Student: What sort of surface does this nanobody cover on its target, a cell wall-binding protein?

The target sequence: MSARWIYTQEGQAAFYQEGDSVYTVNGAYAYWVDSGWWYRVPDGQASYYVADTWVYTPNGKSSFYYDS

The starting nanobody: EVQLVESGGGLVQPGGSLRLSCAASGRTISRYTMAWYRQAPGKGRELVAGITIRGSTHYADSVKGRFTISRDNAKNTLYLQMNSLRPEDTAVYYCAAVFGSPSLPRLRDESYWHYWGQGTLVTVSS

Predicted structure:
Amino acid sequence: MSARWIYTQEGQAAFYQEGDSVYTVNGAYAYWVDSGWWYRVPDGQASYYVADTWVYTPNGKSSFYYDS
Amino acid sequence: EVQLVESGGGLVQPGGSLRLSCAASGRTISRYTMAWYRQAPGKGRELVAGITIRGSTHYADSVKGRFTISRDNAKNTLYLQMNSLRPEDTAVYYCAAVFGSPSLPRLRDESYWHYWGQGTLVTVSS
């Protein structure tokens, strides 16, 4: 139930996740997480997948990571 | 794209009932949180009722016990059963949808809903 922070590879806070929903640091609703994937709001395009604490593009390029 | 079309509005006497429908097209509503909003003349829109992907419901205090939100994913349709109607329920009623499950406080902010119908007028008058 607590928020999980998500950072760029440079260590800057980019998003936070509450429940299954990912918000920008300014509170804009950006992605919904389902079955290990981030789906873009509002159109539902599968945009990233999560492996361990890292977030990757569909072709495997690392983009973000969750706070430990 | 999701397109939403409301129907079922009309003129009804106090104490009466109406059932509103919101037909969705373009995408299935199975992964959408849905809501009914209303806007009385000269007022802002207010959340009336919401229903999540998993079927959990929320109601404004002013309609709790009188209104029931429901969804039928197979028919791609959202419903609002309105009972014991009062003159203060007079408003244009809007169907709204948002992908996924934003948190409840965010669902009260109309800017978080990305798809809206054109509205259906409900007038409750003796």

Tutor: It covers a patch of strands and loops rich in aromatic and acidic side chains. The target's Y23, W32, Y39, E18 and D34 lie in strands, and its D20, Y29 and P42 in loops. All three of the binder's CDR loops reach this patch, with CDR3 making most of the contacts. Every structure and every effect on binding we discuss is computed, not measured.

Student: In CDR3, S101 makes backbone hydrogen bonds to target S21 and Y29, Y112 lies against target Y29 and bonds to the backbone of G27, and Y115 rests on target P42. What's the predicted binding outcome of S101->Y, Y112->V and Y115->D?

Tutor: A reduction, so the starting design remains the parent, the one we build on. The variant cannot be placed reliably on the target. Removing two contacting rings may hurt, but the three mutations can't be separated.

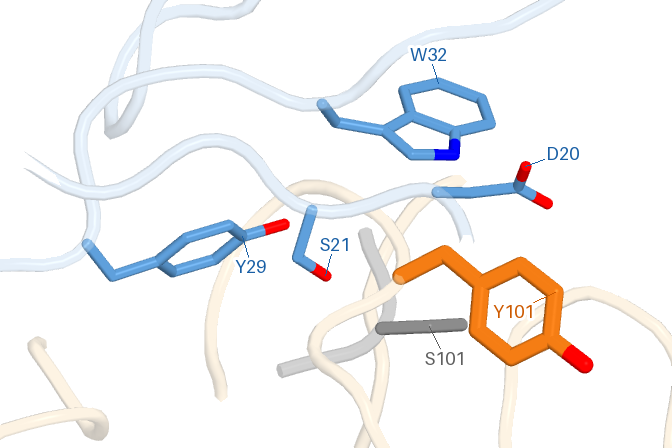
S101->Y near target D20, S21, Y29 and W32, with the old side chain gray, the new one orange and target residues blue. Dashes in these pictures mark polar contacts in a single prediction; the text follows the consensus of the predictions, so the two can differ.

Student: I53 in CDR2 touches target W32. F99 in CDR3 sits among target W32, Y39, P42 and G44, with a backbone hydrogen bond to Y29. What is the expected affinity change for I53->V with F99->Y?

Tutor: An increase, and this becomes the parent. Both new residues keep the same partners, so the contacts don't explain the gain or show which mutation supplies it.

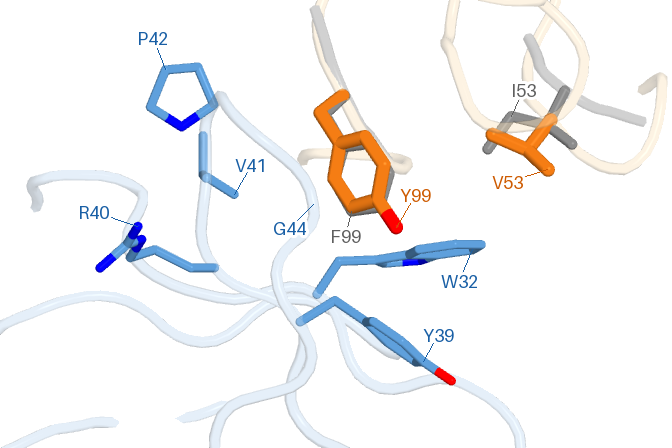
F99->Y and I53->V beside target W32, Y39, P42 and G44.

Student: R54 in CDR2 forms salt bridges with target D20 and D34, while P102 and Y112 in CDR3 lean on target Y29. If we introduce R54->Y, P102->V and Y112->M, should we expect improvement?

Tutor: Yes, and all three carry forward. Y54 hydrogen-bonds to target D20 and W32 and lies against W32. V102 keeps the contact with target Y29, and M112 reaches both Y23 and Y29. Added nonpolar contact may outweigh the lost salt bridges and the lost hydrogen bonds from Y112 to target G27 and from S103 to target Y23.

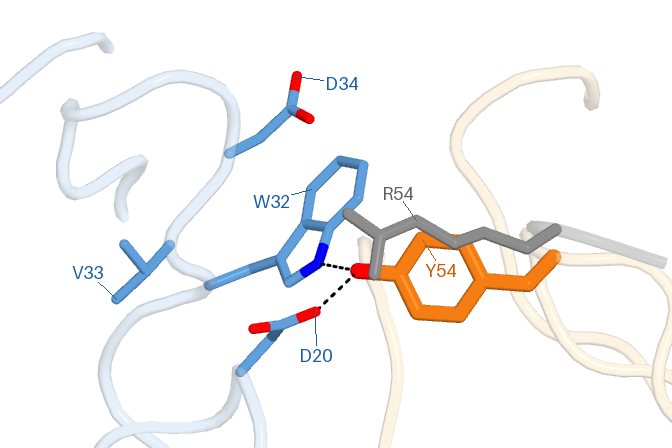
R54->Y beside target D20, W32, V33 and D34.

Student: Y99 sits against target W32 and Y39. Also in CDR3, R106 pairs with target E18 and bonds to Y23, and H114 touches target P42. What's the predicted outcome of Y99->F, R106->N and H114->A?

Tutor: A large reduction, with no dependable binding arrangement, so we keep the parent. Asparagine is short and neutral and cannot replace arginine's salt bridge, which is one possible cause.

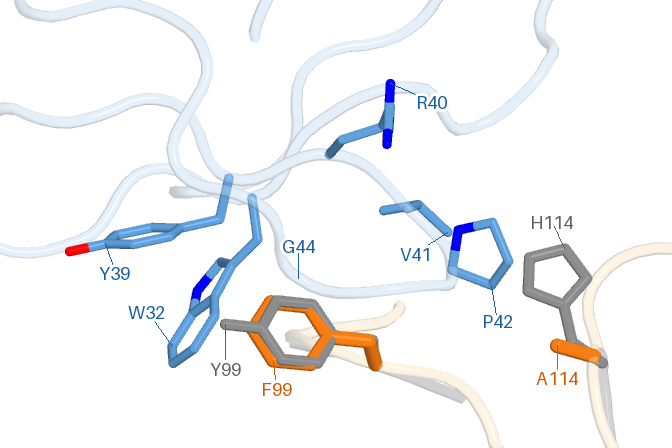
Y99->F and H114->A near target W32, Y39 and P42.

Student: S103 in CDR3 now touches target M1, and Y99 spans target W32, Y39, P42 and G44. What affinity change is expected for Y99->T with S103->W?

Tutor: A large decrease, and the binder's position becomes uncertain. Threonine probably cannot cover the surface that the ring does, though the bulky tryptophan could also interfere.

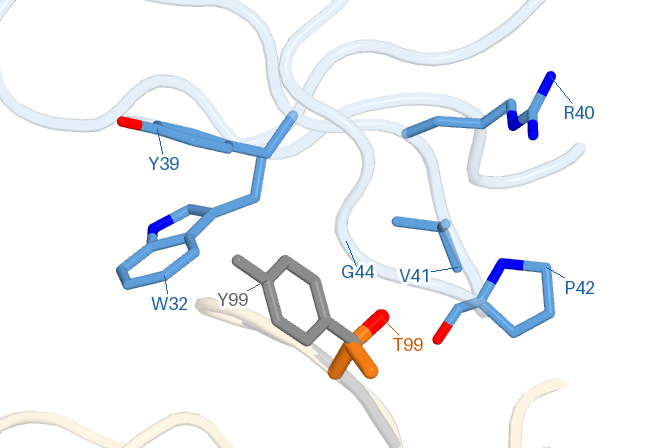
Y99->T, laid onto the parent's pose, near target W32, Y39 and P42.

Student: If we change those same contacts with Y99->N and S103->G, should we expect the binder to improve?

Tutor: No, expect a steep decline, again without a clear placement. The outcome is similar whether position 103 grows or shrinks, which suggests that losing the ring at 99 is the shared problem.

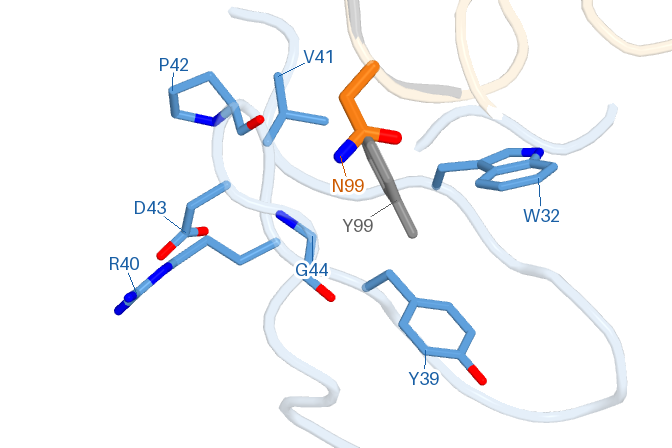
Y99->N, overlaid on the parent's pose, near target W32, Y39 and P42.

Student: R31 in CDR1 lies on target W32 and forms a salt bridge with D34. G100 in CDR3 only grazes target Y29 and W32. What's the modelled outcome of R31->G with G100->A?

Tutor: A large reduction, leaving no trustworthy complex. Glycine at 31 removes both charge and contact surface, while alanine at 100 may restrict the loop's shape. Either could be responsible.

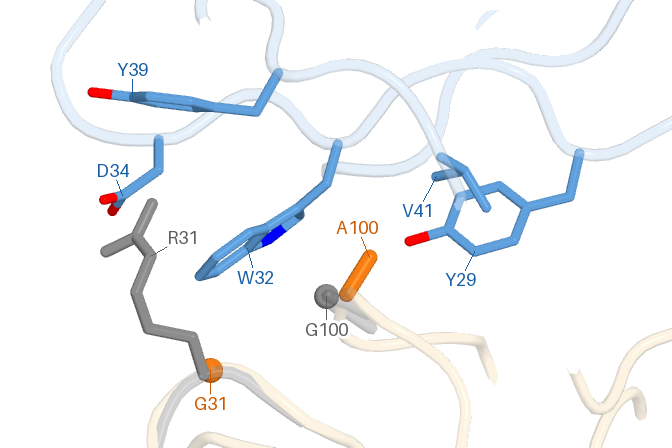
R31->G and G100->A, laid onto the parent's pose, near target Y29, W32 and D34.

Student: R27 in CDR1 rests against target D43 and bonds to its backbone, and Y99 still meets target W32 and Y39. What is the expected affinity change for R27->L with Y99->F?

Tutor: A decrease, so the parent stays. F99 keeps the ring's contacts and adds target V41, but L27 has no lasting partner, and binder R31 loses its hold on target W32 and D34. That points toward a loosened CDR1, although the missing hydroxyl at 99 may matter too.

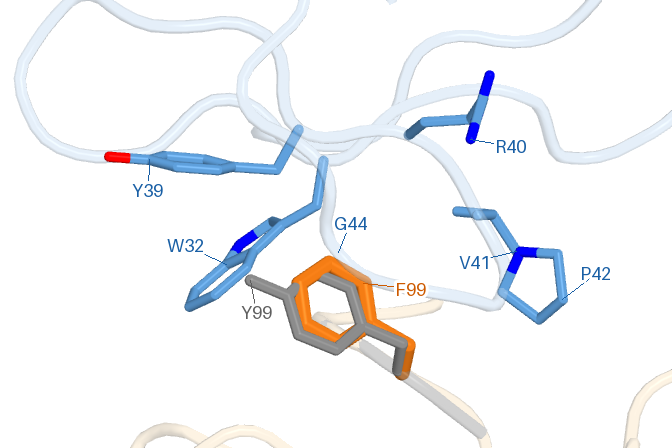
Y99->F among target W32, Y39, V41 and P42.

Student: S101 uses its backbone to bond to target S21 and Y29. Should we expect S101->I alone to help?

Tutor: No, expect a large decline, with no convincing fit to inspect. Isoleucine branches right beside the backbone, which might disturb those hydrogen bonds.

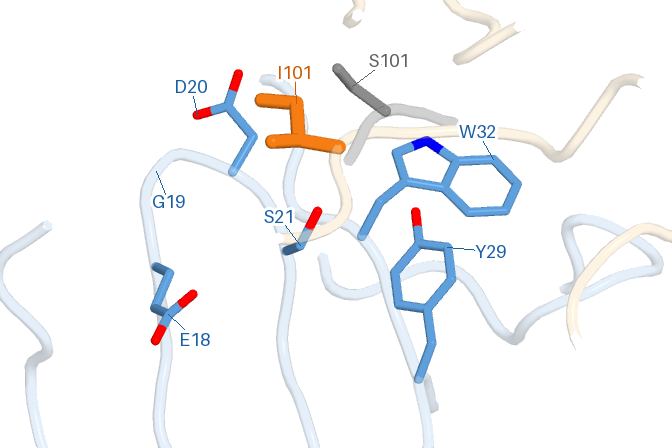
S101->I near target D20, S21, Y29 and W32.

Student: The binder's Y32, in CDR1, just brushes target P42. What's the predicted binding outcome of Y32->F?

Tutor: An improvement, giving a new parent. F32 makes no consistent contact with the target, so the contacts leave the benefit of removing this hydroxyl unexplained.

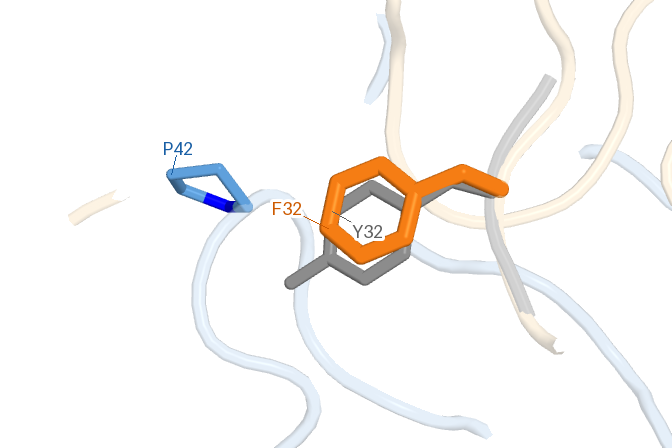
Binder Y32->F with target P42.

Student: Back at S101, with its backbone bonds to target S21 and Y29, what affinity change is expected for S101->W?

Tutor: An increase, and W101 joins the parent. It keeps both bonds and lies against target M1, G19, D20, S21 and W32, while binder Y54 gains packing against target D20. The broad, flat indole seems to cover surface that serine leaves open. Since isoleucine fares so poorly here, shape probably matters more than simply being hydrophobic.

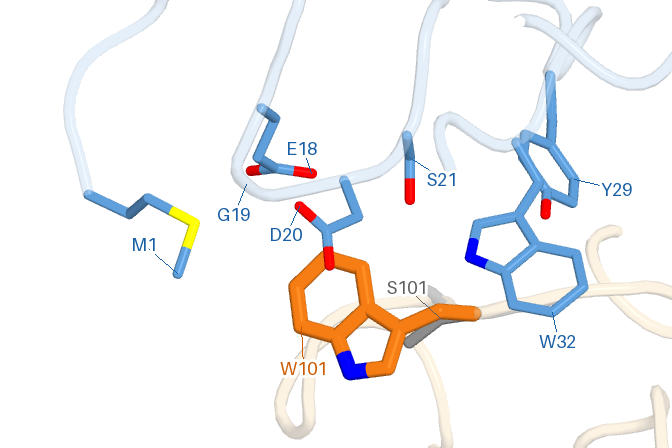
S101->W among target M1, G19, D20, S21 and W32.

Student: R27 now bonds to the backbone of target P42 and D43, and V102 touches target Y29. If we introduce R27->M and V102->Y, should we expect improvement?

Tutor: No, expect a sharp decline, and the docking is unresolved. Methionine cannot donate arginine's hydrogen bonds, and tyrosine may be too large at 102, but neither effect is isolated.

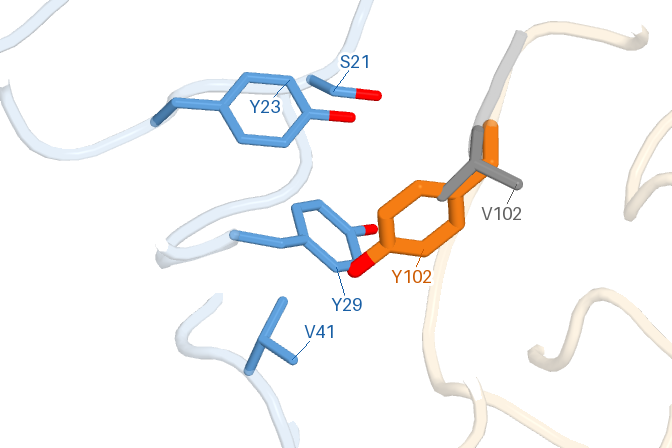
V102->Y, overlaid on the parent's pose, near target S21, Y23, Y29 and V41.

Student: G100 makes only glancing contact with target Y29 and W32. What's the computed outcome of G100->A by itself?

Tutor: A large reduction. One added methyl group is enough to leave the binder without a reliable placement. Glycine may allow a backbone shape or close approach that positions its neighbours Y99 and W101, so even a residue with little contact can matter greatly.

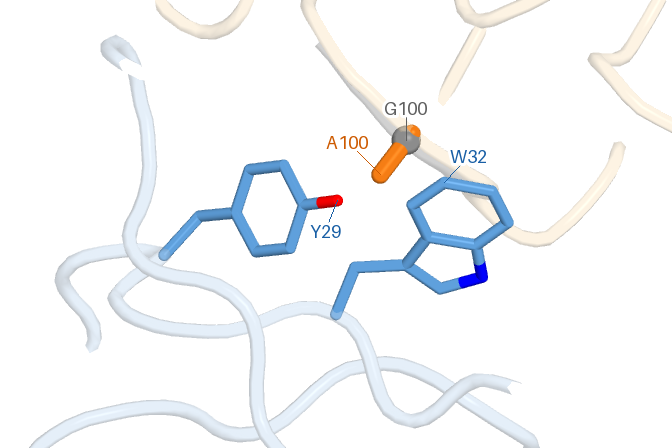
G100->A, laid onto the parent's pose, beside target Y29 and W32.

Student: R31 still lies on target W32 and pairs with D34. What is the expected affinity change for R31->I?

Tutor: A large decrease, with no well-defined complex. Arginine offers a long stem for the ring and a positive tip for the acid. Isoleucine lacks both the reach and the charge, which likely explains the loss.

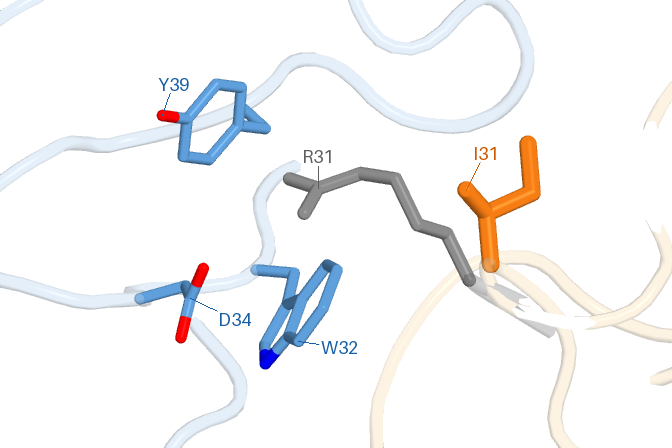
R31->I, overlaid on the parent's pose, near target W32, D34 and Y39.

Student: V53 touches target W32, and W101 covers target M1, G19, D20, S21 and W32. Should we expect a better binder from V53->I with W101->H?

Tutor: No, expect a much weaker one. I53 still touches target W32, and H101 keeps the backbone bonds, but tryptophan's packing disappears. Binder Y54 also stops packing against target D20 and W32. The smaller, more polar ring is the likelier cause, though I53 may contribute.

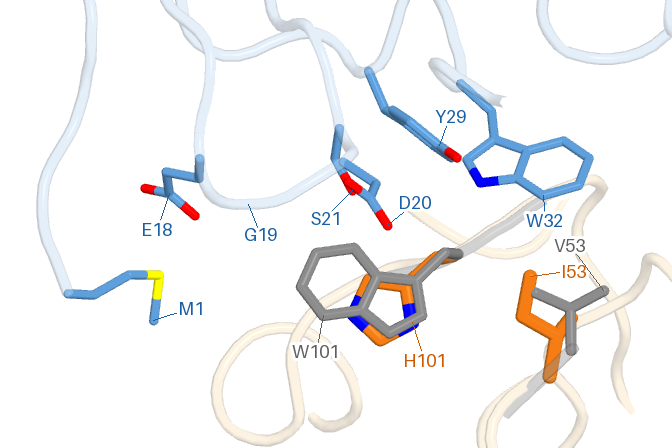
W101->H and V53->I near target M1, G19, D20, S21 and W32.

Student: Y54 hydrogen-bonds to target D20 and W32, R106 holds target E18 and Y23, and Y115 now scarcely reaches target P42. What's the predicted outcome of Y54->F, R106->L and Y115->R?

Tutor: A large reduction, and the new contacts can't be read with confidence. Losing both the hydroxyl at 54 and the charge at 106 plausibly leaves target D20 and E18 without their polar partners.

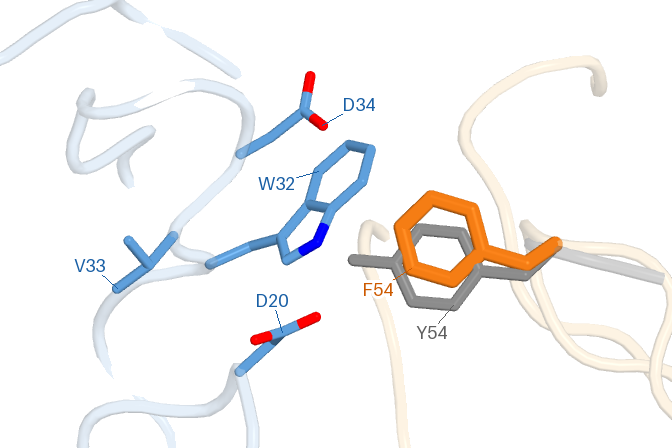
Y54->F, laid onto the parent's pose, near target D20, W32 and D34.

Student: R31 engages target W32 and D34, V98 in CDR3 touches target Y29, and Y99 nestles among target W32, Y39, V41, P42 and G44. What affinity change is expected for R31->L, V98->M and Y99->T?

Tutor: A large decrease, with no settled orientation. A salt bridge and a central ring go together, which could account for it and tells us little about methionine at 98.

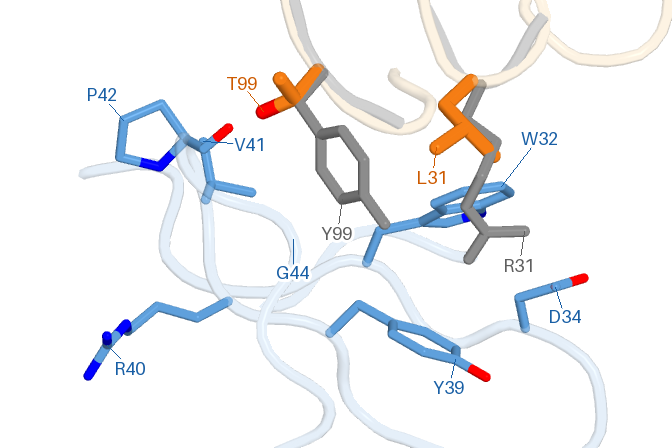
Y99->T and R31->L, overlaid on the parent's pose, near target W32, D34, Y39 and P42.

Student: Y99 and W101 both press against target W32 and make backbone bonds to Y29. If we introduce Y99->L and W101->V, should we expect improvement?

Tutor: No, expect a severe decline and no credible placement, so the parent stands. Both replacements are hydrophobic, but they probably cannot reproduce the broad faces of the rings.

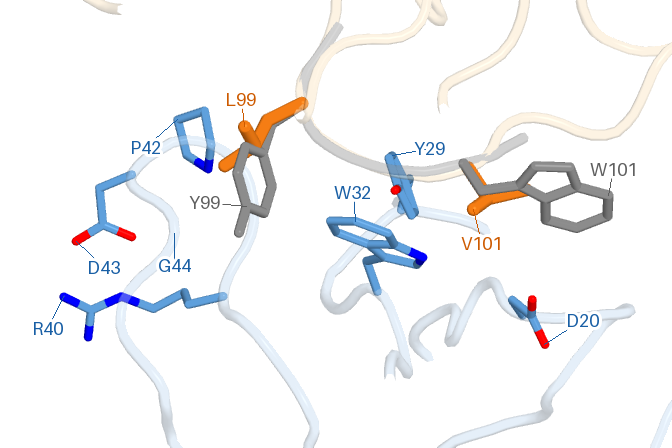
Y99->L and W101->V, laid onto the parent's pose, near target D20, Y29, W32 and P42.

Student: Which design comes out best overall?

Tutor: The one carrying Y32->F, I53->V, R54->Y, F99->Y, S101->W, P102->V and Y112->M. It is predicted to bind far better than the start, and its interface is modelled with confidence.

Its sequence: EVQLVESGGGLVQPGGSLRLSCAASGRTISRFTMAWYRQAPGKGRELVAGITVYGSTHYADSVKGRFTISRDNAKNTLYLQMNSLRPEDTAVYYCAAVYGWVSLPRLRDESMWHYWGQGTLVTVSS

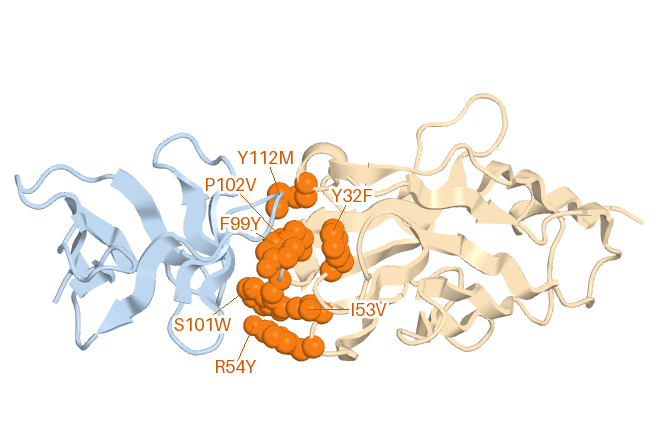
The whole final complex, with the target pale blue, the binder pale orange and side chains that differ from the start as orange spheres.

Student: So what does this target want from a binder?

Tutor: The predictions favor surrounding target W32 with aromatic side chains: tyrosine at binder position 99, tryptophan at 101 and tyrosine at 54, which also bonds to target D20. Glycine at 100 links the two CDR3 rings, whose backbones bond to target Y29. Modest nonpolar residues complete the cover, with V53 on target W32 and V98, V102 and M112 on target Y29. Phenylalanine at binder position 32 is favored too, for unclear reasons.

They also favor arginines around that core: R31 for target D34, R106 for target E18, and R27 for the backbone of target P42 and D43. The case for R31 is firmest, since the others change only in combination. Avoid removing those charges, enlarging G100, or trading the rings at 99 and 101 for smaller or branched side chains.